Mutating a nanobody against holo-[acyl-carrier-protein] synthase

The target is bacterial holo-[acyl-carrier-protein] synthase.

Target sequence: MVGVDLVEVGRIRDVASRFGDRFLKRVFTRRELEYCTGRRDPYPHLAARWAAKEAFVKALGAGFGRGIKWKDVELLPGGDRPYLVLSGRASELLGEGRAEVSISHTDSYAVAVVVIFPR

Starting nanobody, numbered sequentially along the chain: QVQLVESGGGSVQAGGSLRLSCAASGQTSGISAMGWFRQAPGKEREGVAALYRISGNTYYADSVKGRFTVSLDNAKNTVYLQMNSLKPEDTALYYCAARRWSDEDDGAFSGYDYWGQGTQVTVSA

Folding the sequences together gives this model.
Amino acid sequence: MVGVDLVEVGRIRDVASRFGDRFLKRVFTRRELEYCTGRRDPYPHLAARWAAKEAFVKALGAGFGRGIKWKDVELLPGGDRPYLVLSGRASELLGEGRAEVSISHTDSYAVAVVVIFPR
Amino acid sequence: QVQLVESGGGSVQAGGSLRLSCAASGQTSGISAMGWFRQAPGKEREGVAALYRISGNTYYADSVKGRFTVSLDNAKNTVYLQMNSLKPEDTALYYCAARRWSDEDDGAFSGYDYWGQGTQVTVSA
């Protein structure tokens, strides 16, 4: 199963500007926010995390309305590449499967691809 | 693990201006907001101005709105308070403060974890 999502960085910037930390804390985990706040420009990194969450949900064939929360899908920095940490309903629906992720971004766009390998 | 160092305090006459600076150092990546607080003699500490780091949104106490401006230089991890049209009632010890990301539902002037030593502002009639 494969999911892909492409996100405009400017859209994330606009929503954060209008709704402030309430939006950020609803979508992103503390660890994600700490990482992104440490970047020179946090918005490409926030957009990449948004894209990773959407790509995972698409790869499952599910929506966030099926009990999966945004924060159930966490994208963390790794050594050479980032990795997913799954919790709650996202972890339950993944079951014994394994999810792999890859991201890329520019100043304007972020993309994430998630591949789910069954048991 | 975050150190805050204020500067720019001093004495001015009413109507004057001062600019306060606060340099943050250490593990600043976890800071979600920075702000300025003040405490006058015999009074409780009160929030003056706050700035949210990612959104850029700012908040001010009613008593300083239109006269004070908070700003942030992310590259230098330095927050500023431009104080214009100063009044004797602005006389206080001014503190820089910083807040970490948390799950708590904090208002603009609550939940601050790190505090500077304070810098004195004195406004003569």

All structures and binding effects here are predicted by computation, not measured in a laboratory.

The first mutant is Arg53→Tyr + Ile54→Tyr, in the binder's CDR2 loop. Arg53 rests against target Thr37, while Ile54 nestles among target Leu24, Tyr43 and Leu46 and hydrogen-bonds to Tyr43 through its backbone. The predicted consequence is greatly weakened binding, so the starting design remains the current lead. No reliable bound arrangement emerges. Two bulky rings may not fit here, though either could be responsible.

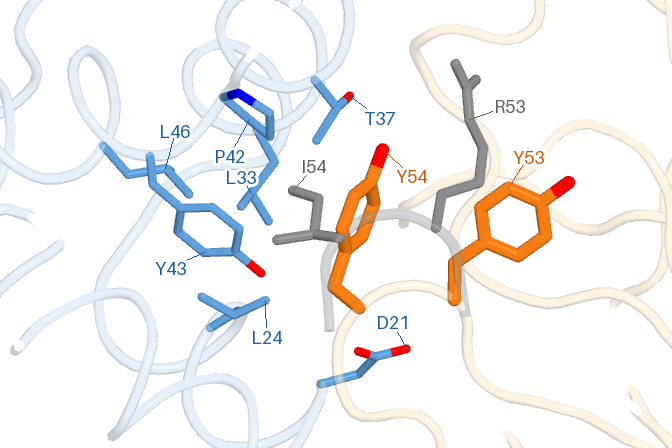
Arg53→Tyr + Ile54→Tyr near target Leu24, Thr37, Tyr43 and Leu46, with old side chains gray, new ones orange and target residues blue. Dashes in these pictures mark polar contacts in a single prediction; the text counts only contacts that most of the models share.

Ser29→Gly + Trp101→Lys alters CDR1 and CDR3. Ser29 grazes target Glu34, Thr37 and Gly38; Trp101 lies against target Asp21, Lys25, Leu33 and Glu34 and hydrogen-bonds to Thr37. What this mutant does to predicted binding is reduce it sharply. The model cannot place the binder with confidence. Despite the acidic neighbors, a slender lysine probably cannot replace the broad indole ring.

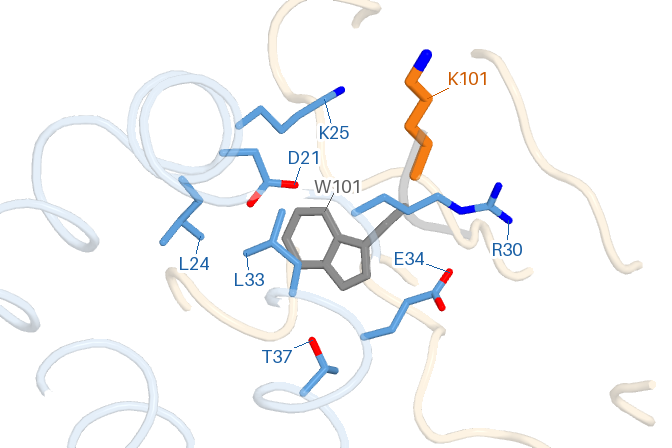
Trp101→Lys, laid onto the earlier design's pose, among target Asp21, Lys25, Leu33, Glu34 and Thr37.

Ser29→Thr + Ser32→Trp enlarges two CDR1 serines, which lightly touch the target around Thr37 and at Asp21, respectively. The computed verdict is much reduced binding. Thr29 stays peripheral, while Trp32 hydrogen-bonds to target Asp21 and presses against it, Leu24, Lys25 and Leu33. Binder Ile54 trades its packing with target Tyr43 and Leu46 for Thr37, and binder Trp101 trades target Asp21 for Arg30. The new ring seems to win its contacts by displacing established ones.

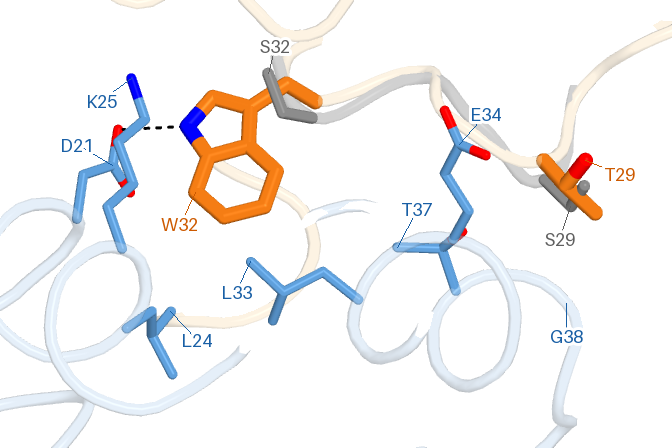
Ser29→Thr + Ser32→Trp with target Asp21, Leu24, Lys25, Leu33 and Thr37.

In Tyr52→Arg + Ser102→Arg, the outgoing CDR2 tyrosine leans on target Asp21, and the CDR3 serine hydrogen-bonds through its backbone to target Lys25. Carrying these mutations, the modelled complex appears less stable than the current lead. Both contacts survive, and Arg52 adds a salt bridge to Asp21. Binder Arg100 also pairs with target Glu34, and binder Ser55 meets target Gly20. These gains do not explain the decline, though salt bridges often fail to repay the cost of stripping water from charges.

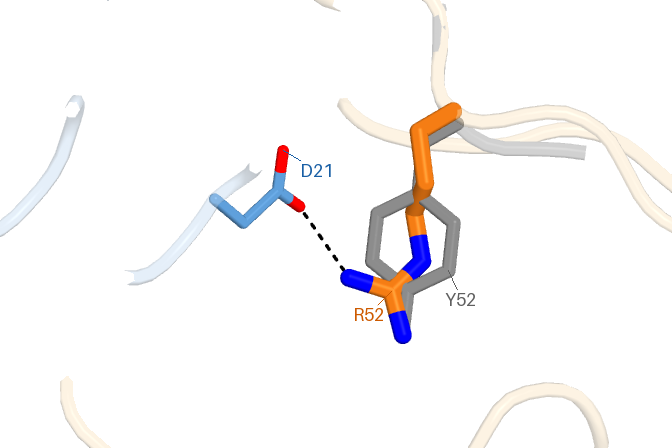
Tyr52→Arg beside target Asp21.

Arg53→Lys + Ser102→Thr changes the residues that contact target Thr37 and Lys25, respectively. This form of the binder is predicted to grip the target less tightly. Thr102 keeps the backbone hydrogen bond, and binder Asp103 gains a salt bridge to target Arg30, but Lys53 only brushes Thr37. Arginine's flat guanidinium group may supply packing that an equal charge alone cannot.

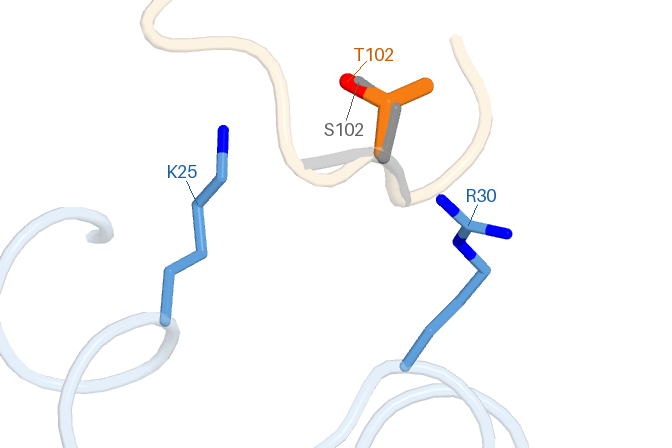
Ser102→Thr with target Lys25 and Arg30.

Ser29→Gly + Gly30→Val changes adjacent CDR1 residues. Both skim target Glu34, and Ser29 also grazes target Thr37 and Gly38. With these mutations, the modelled complex seems more tightly bound, and this mutant becomes the current lead. Val30 packs against Glu34, Gly29 stays in light contact, and binder Asn74 gains a hydrogen bond to the backbone of target Arg40. Valine plausibly fills empty space beside the target helix, while glycine may help the loop adjust.

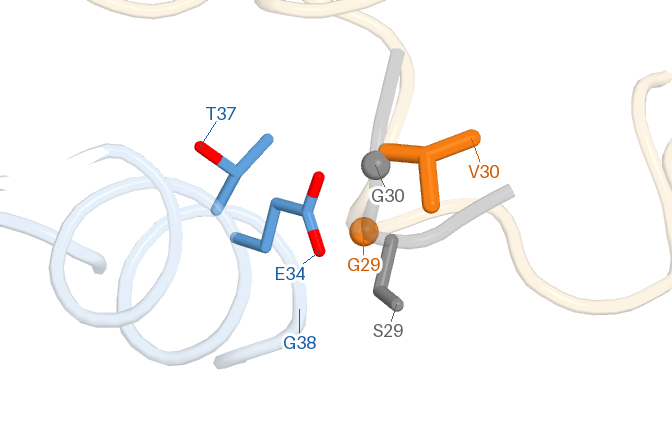
Ser29→Gly + Gly30→Val beside target Glu34, Thr37 and Gly38.

Trp101→Leu + Ser102→Gly replaces the ring spanning target Asp21, Lys25, Leu33 and Glu34, along with the serine whose backbone bonds to Lys25. The expected consequence is severely weakened binding. No dependable docking is found. Leucine is hydrophobic but smaller than tryptophan and cannot make its side-chain hydrogen bond, which may matter here; glycine could also loosen the loop.

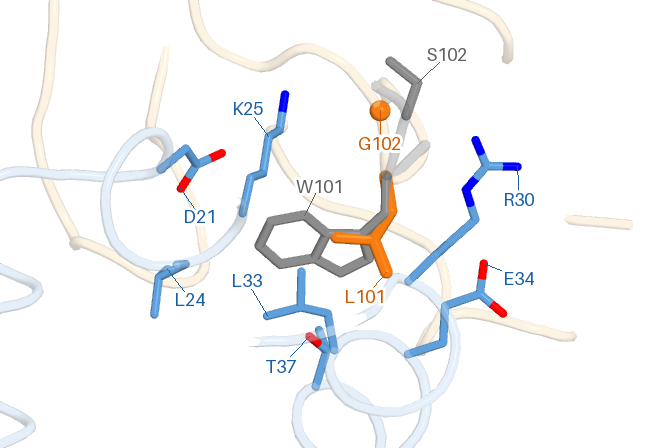
Trp101→Leu + Ser102→Gly, laid onto the earlier design's pose, near target Asp21, Lys25, Leu33, Glu34 and Thr37.

Next comes Ser55→Asp + Glu104→Ser. In CDR2, Ser55 sits loosely by target Ala16, Ser17, Gly20, Asp21 and Tyr43; in CDR3, the Glu104 backbone bonds to target Lys25. What this mutant does to computed binding is reduce it greatly. Ser104 keeps that bond. Asp55 meets Gly20 and bonds to the Asp21 backbone, but brings two negative side chains together, a likely penalty. Despite new contacts with target Thr37, binder Arg53 stops packing there, binder Ile54 loses target Leu46, and binder Asn57 loses its bond to target Ser17.

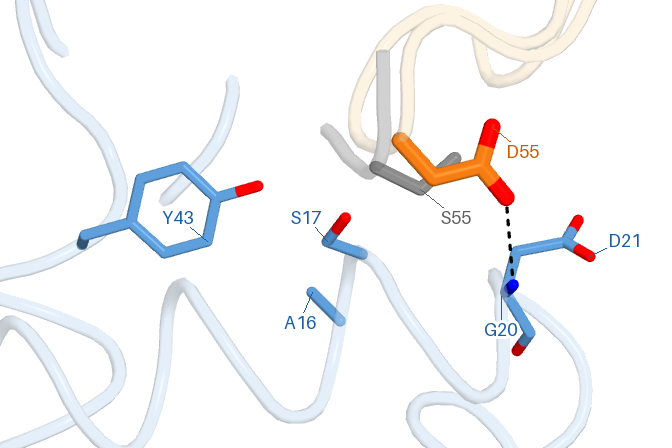
Ser55→Asp among target Ala16, Ser17, Gly20, Asp21 and Tyr43.

In Val30→Leu + Asn57→Val, the outgoing valine rests on target Glu34, and the CDR2 asparagine hydrogen-bonds to the backbone of target Ser17. The predicted verdict is reduced binding. Leu30 still meets Glu34, but Val57 has no polar side chain and only grazes Ser17. Binder Ser55 gains packing with target Gly20, while binder Arg53 loses it with target Thr37. The missing hydrogen bond and packing are plausible costs.

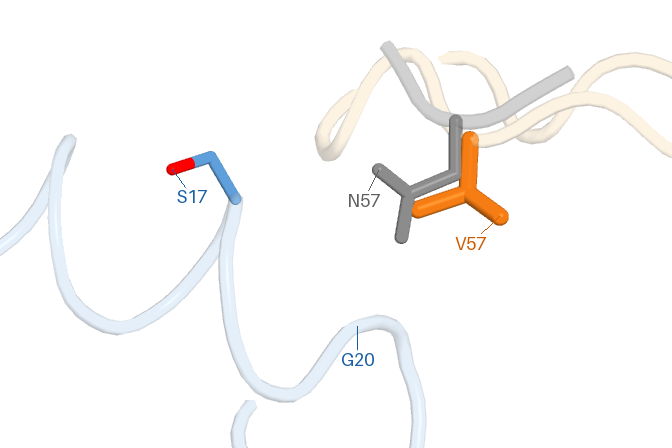
Asn57→Val near target Ser17 and Gly20.

Arg53→Ala + Ser55→Tyr shortens the residue lying against target Thr37 and enlarges the one hovering near target Ala16 and Gly20. Carrying this pair, the modelled complex appears far less stable than the current lead. The binder's placement becomes uncertain. Alanine probably gives up packing, and tyrosine may be too large for the space at position 55.

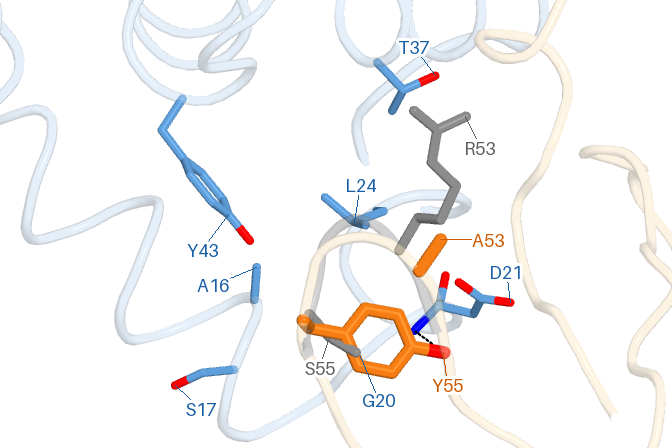
Arg53→Ala + Ser55→Tyr with target Ala16, Gly20, Asp21, Thr37 and Tyr43.

Asn57→Arg + Asp103→Trp replaces the asparagine bonded to target Ser17 and a CDR3 aspartate in faint contact with target Arg30. This form of the binder is expected to grip much less tightly. Arg57 bonds to the backbone of target Arg18 and lies against target Phe19 and Gly20; Trp103 covers target Lys25, Arg30 and Leu33. However, binder Trp101 loses its packing with target Asp21 and Lys25, and binder Glu104 its bond to Lys25. As at position 32, an added tryptophan may compete with the existing one.

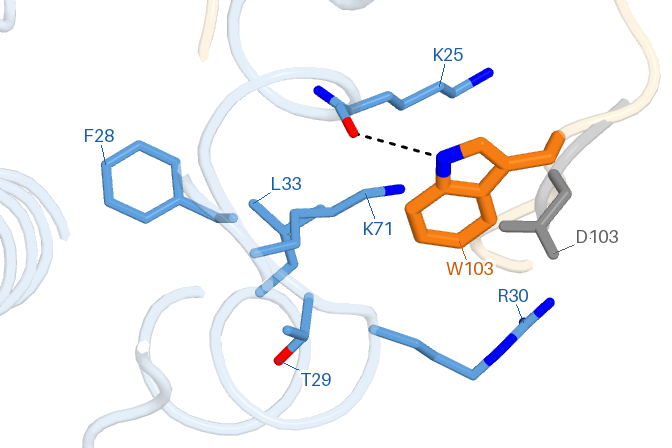
Asp103→Trp near target Lys25, Arg30, Leu33 and Lys71.

Val30→Gly + Asp113→Ser removes the side chain resting on target Glu34 and changes a CDR3 residue with no lasting target contact. With these mutations, the computed complex seems more loosely bound. Gly30 hardly reaches Glu34. Binder Ser102 now meets target Arg30, but both it and binder Glu104 lose their bonds to target Lys25. Binder Asp105 exchanges a salt bridge with target Arg22 for a place near the like-charged target Asp21. This fits a useful role for Val30, although Asp113 may also help shape CDR3.

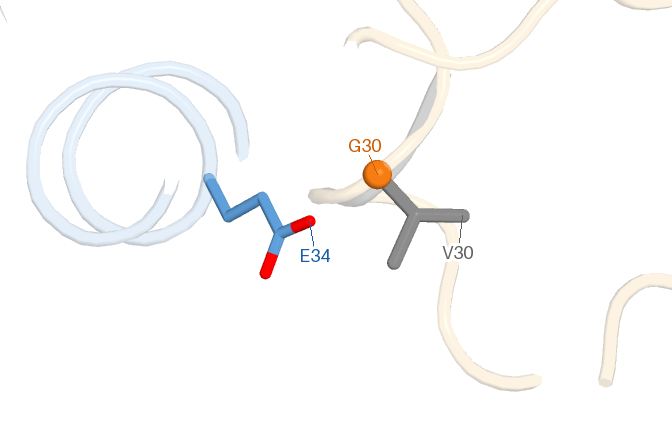
Val30→Gly beside target Glu34.

Asn57→Phe + Asp103→Leu puts hydrophobic side chains where the binder bonds to target Ser17 and brushes target Arg30. The predicted consequence is greatly weakened binding. The model yields no trustworthy complex to inspect. Both positions may be better served by their short polar residues.

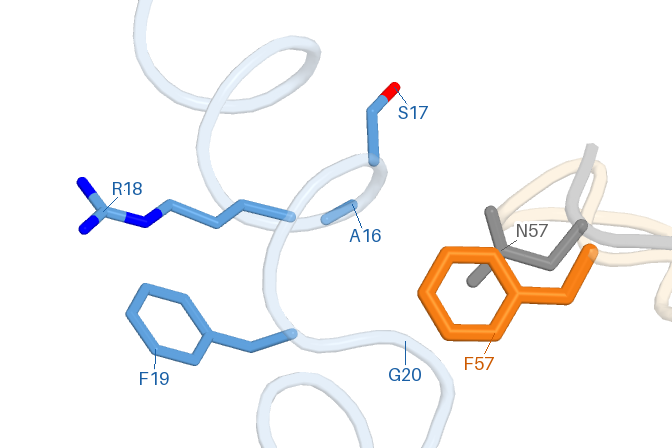
Asn57→Phe alongside target Ala16, Ser17, Arg18, Phe19 and Gly20.

In Ser55→Thr + Arg99→Leu, the serine only skims the target around Ala16 and Gly20, and the CDR3 arginine has no persistent target contact. What this mutant does to predicted binding is improve it, making it the current lead. Thr55 settles against Ala16 and Gly20, and binder Asp103 gains a salt bridge with target Lys71. Threonine's extra methyl group probably fills a shallow space without aspartate's charge or tyrosine's bulk. Leu99 could contribute indirectly through CDR3, so the credit cannot be assigned.

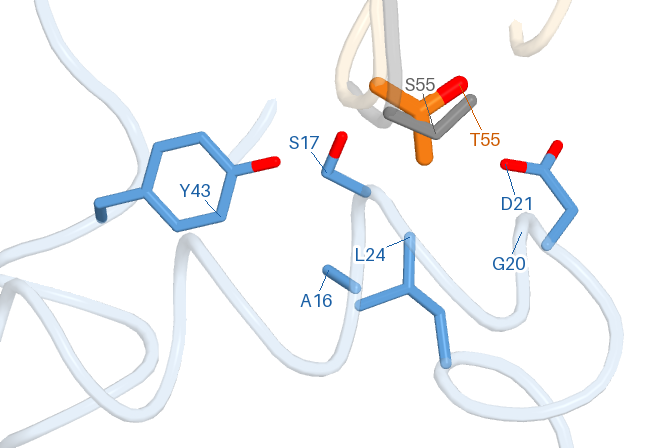
Ser55→Thr among target Ala16, Ser17, Gly20, Asp21 and Tyr43.

Met34→Leu + Ala108→Pro changes binder residues in CDR1 and CDR3, neither in regular contact with the target. Carrying these mutations, the modelled complex appears about as stable as the current lead, and they are not carried forward. The replacements also stay off the interface, which probably explains their tolerance.

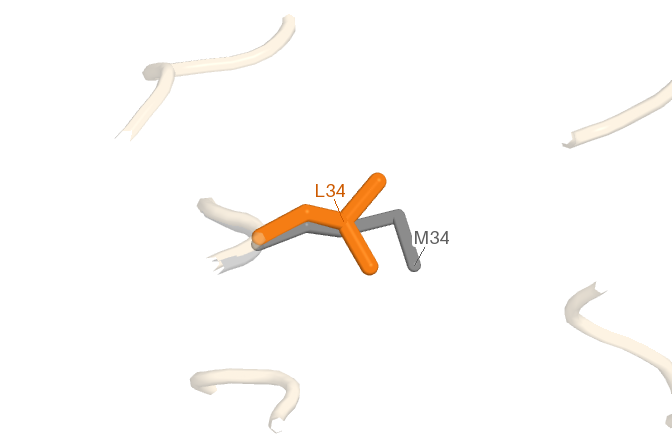
Met34→Leu in the binder, with no target residue close enough to draw.

Ser32→Tyr + Tyr52→Leu alters two neighbors of target Asp21, which Ser32 touches lightly and Tyr52 more fully. This form of the binder is predicted to grip far less tightly. No convincing binding geometry results. A large ring at position 32 may crowd the interface, as tryptophan seems to, and leucine may substitute poorly for the flat face of Tyr52.

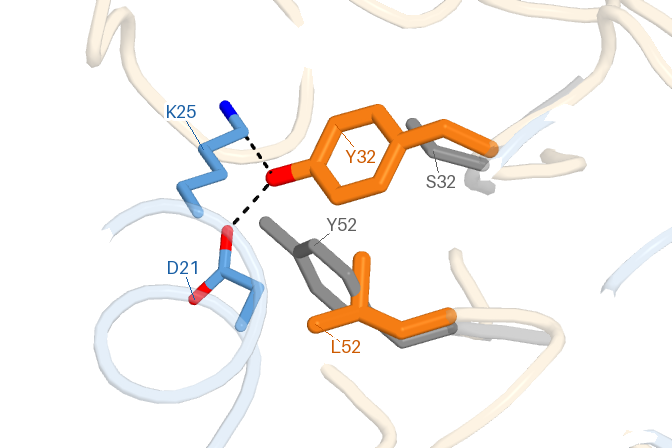
Ser32→Tyr + Tyr52→Leu with target Asp21 and Lys25.

Asp103→Gln + Asp105→Trp removes two CDR3 charges. Asp103 pairs with target Lys71, while Asp105 lies loosely by target Arg22 and Lys25. With these mutations, the modelled complex seems much more loosely bound. The Gln103 backbone bonds to Lys25, and Trp105 rests on target Asp21 and Lys25. A like-charge approach between binder Arg100 and target Arg30 disappears, but so do the Lys71 salt bridge and the bonds from binder Ser102 and Glu104 to Lys25. The lost polar network probably outweighs the gains.

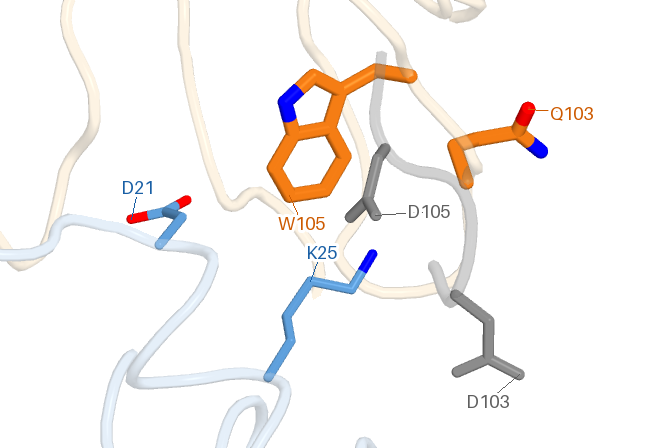
Asp103→Gln + Asp105→Trp near target Asp21 and Lys25, with the old binder laid onto the new pose.

The best design overall carries Ser29→Gly + Gly30→Val + Ser55→Thr + Arg99→Leu. It is predicted to bind far better than the starting nanobody, with a confidently modelled interface.

Final sequence: QVQLVESGGGSVQAGGSLRLSCAASGQTGVISAMGWFRQAPGKEREGVAALYRITGNTYYADSVKGRFTVSLDNAKNTVYLQMNSLKPEDTALYYCAALRWSDEDDGAFSGYDYWGQGTQVTVSA

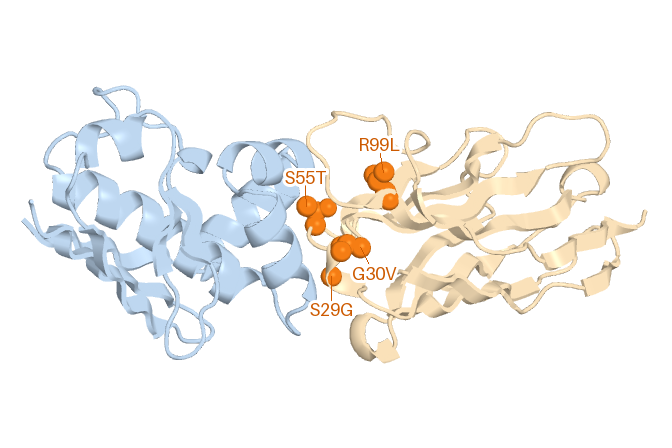
The whole final complex, with the target pale blue, the binder pale orange and side chains that differ from the start as orange spheres.

Because every mutant pairs two mutations, preferences at single positions remain inferences. The predictions favor two binder anchors on the target's helices: Trp101, a broad ring spanning target Asp21, Lys25, Leu33 and Glu34, and Ile54, a branched hydrophobic residue among target Leu24, Pro42, Tyr43 and Leu46. Beside them, they favor aromatic Tyr52 against target Asp21 and long Arg53 against target Thr37. Modest additions suit the edges, with Val30 on target Glu34 and small, neutral Thr55 on target Ala16 and Gly20.

The predictions also favor a CDR3 that presents the backbones of binder residues 102 and 104 to target Lys25, and acidic Asp103 to target Lys71. Binder Asn57 seems worth keeping, although its hydrogen bond is not among the final design's main contacts. They disfavor replacing either anchor, a negative charge at binder position 55, and new aromatic bulk at binder positions 32, 55, 57, 103 or 105. On this surface, extra contacts are not expected to help when they displace the ones that already carry the interface.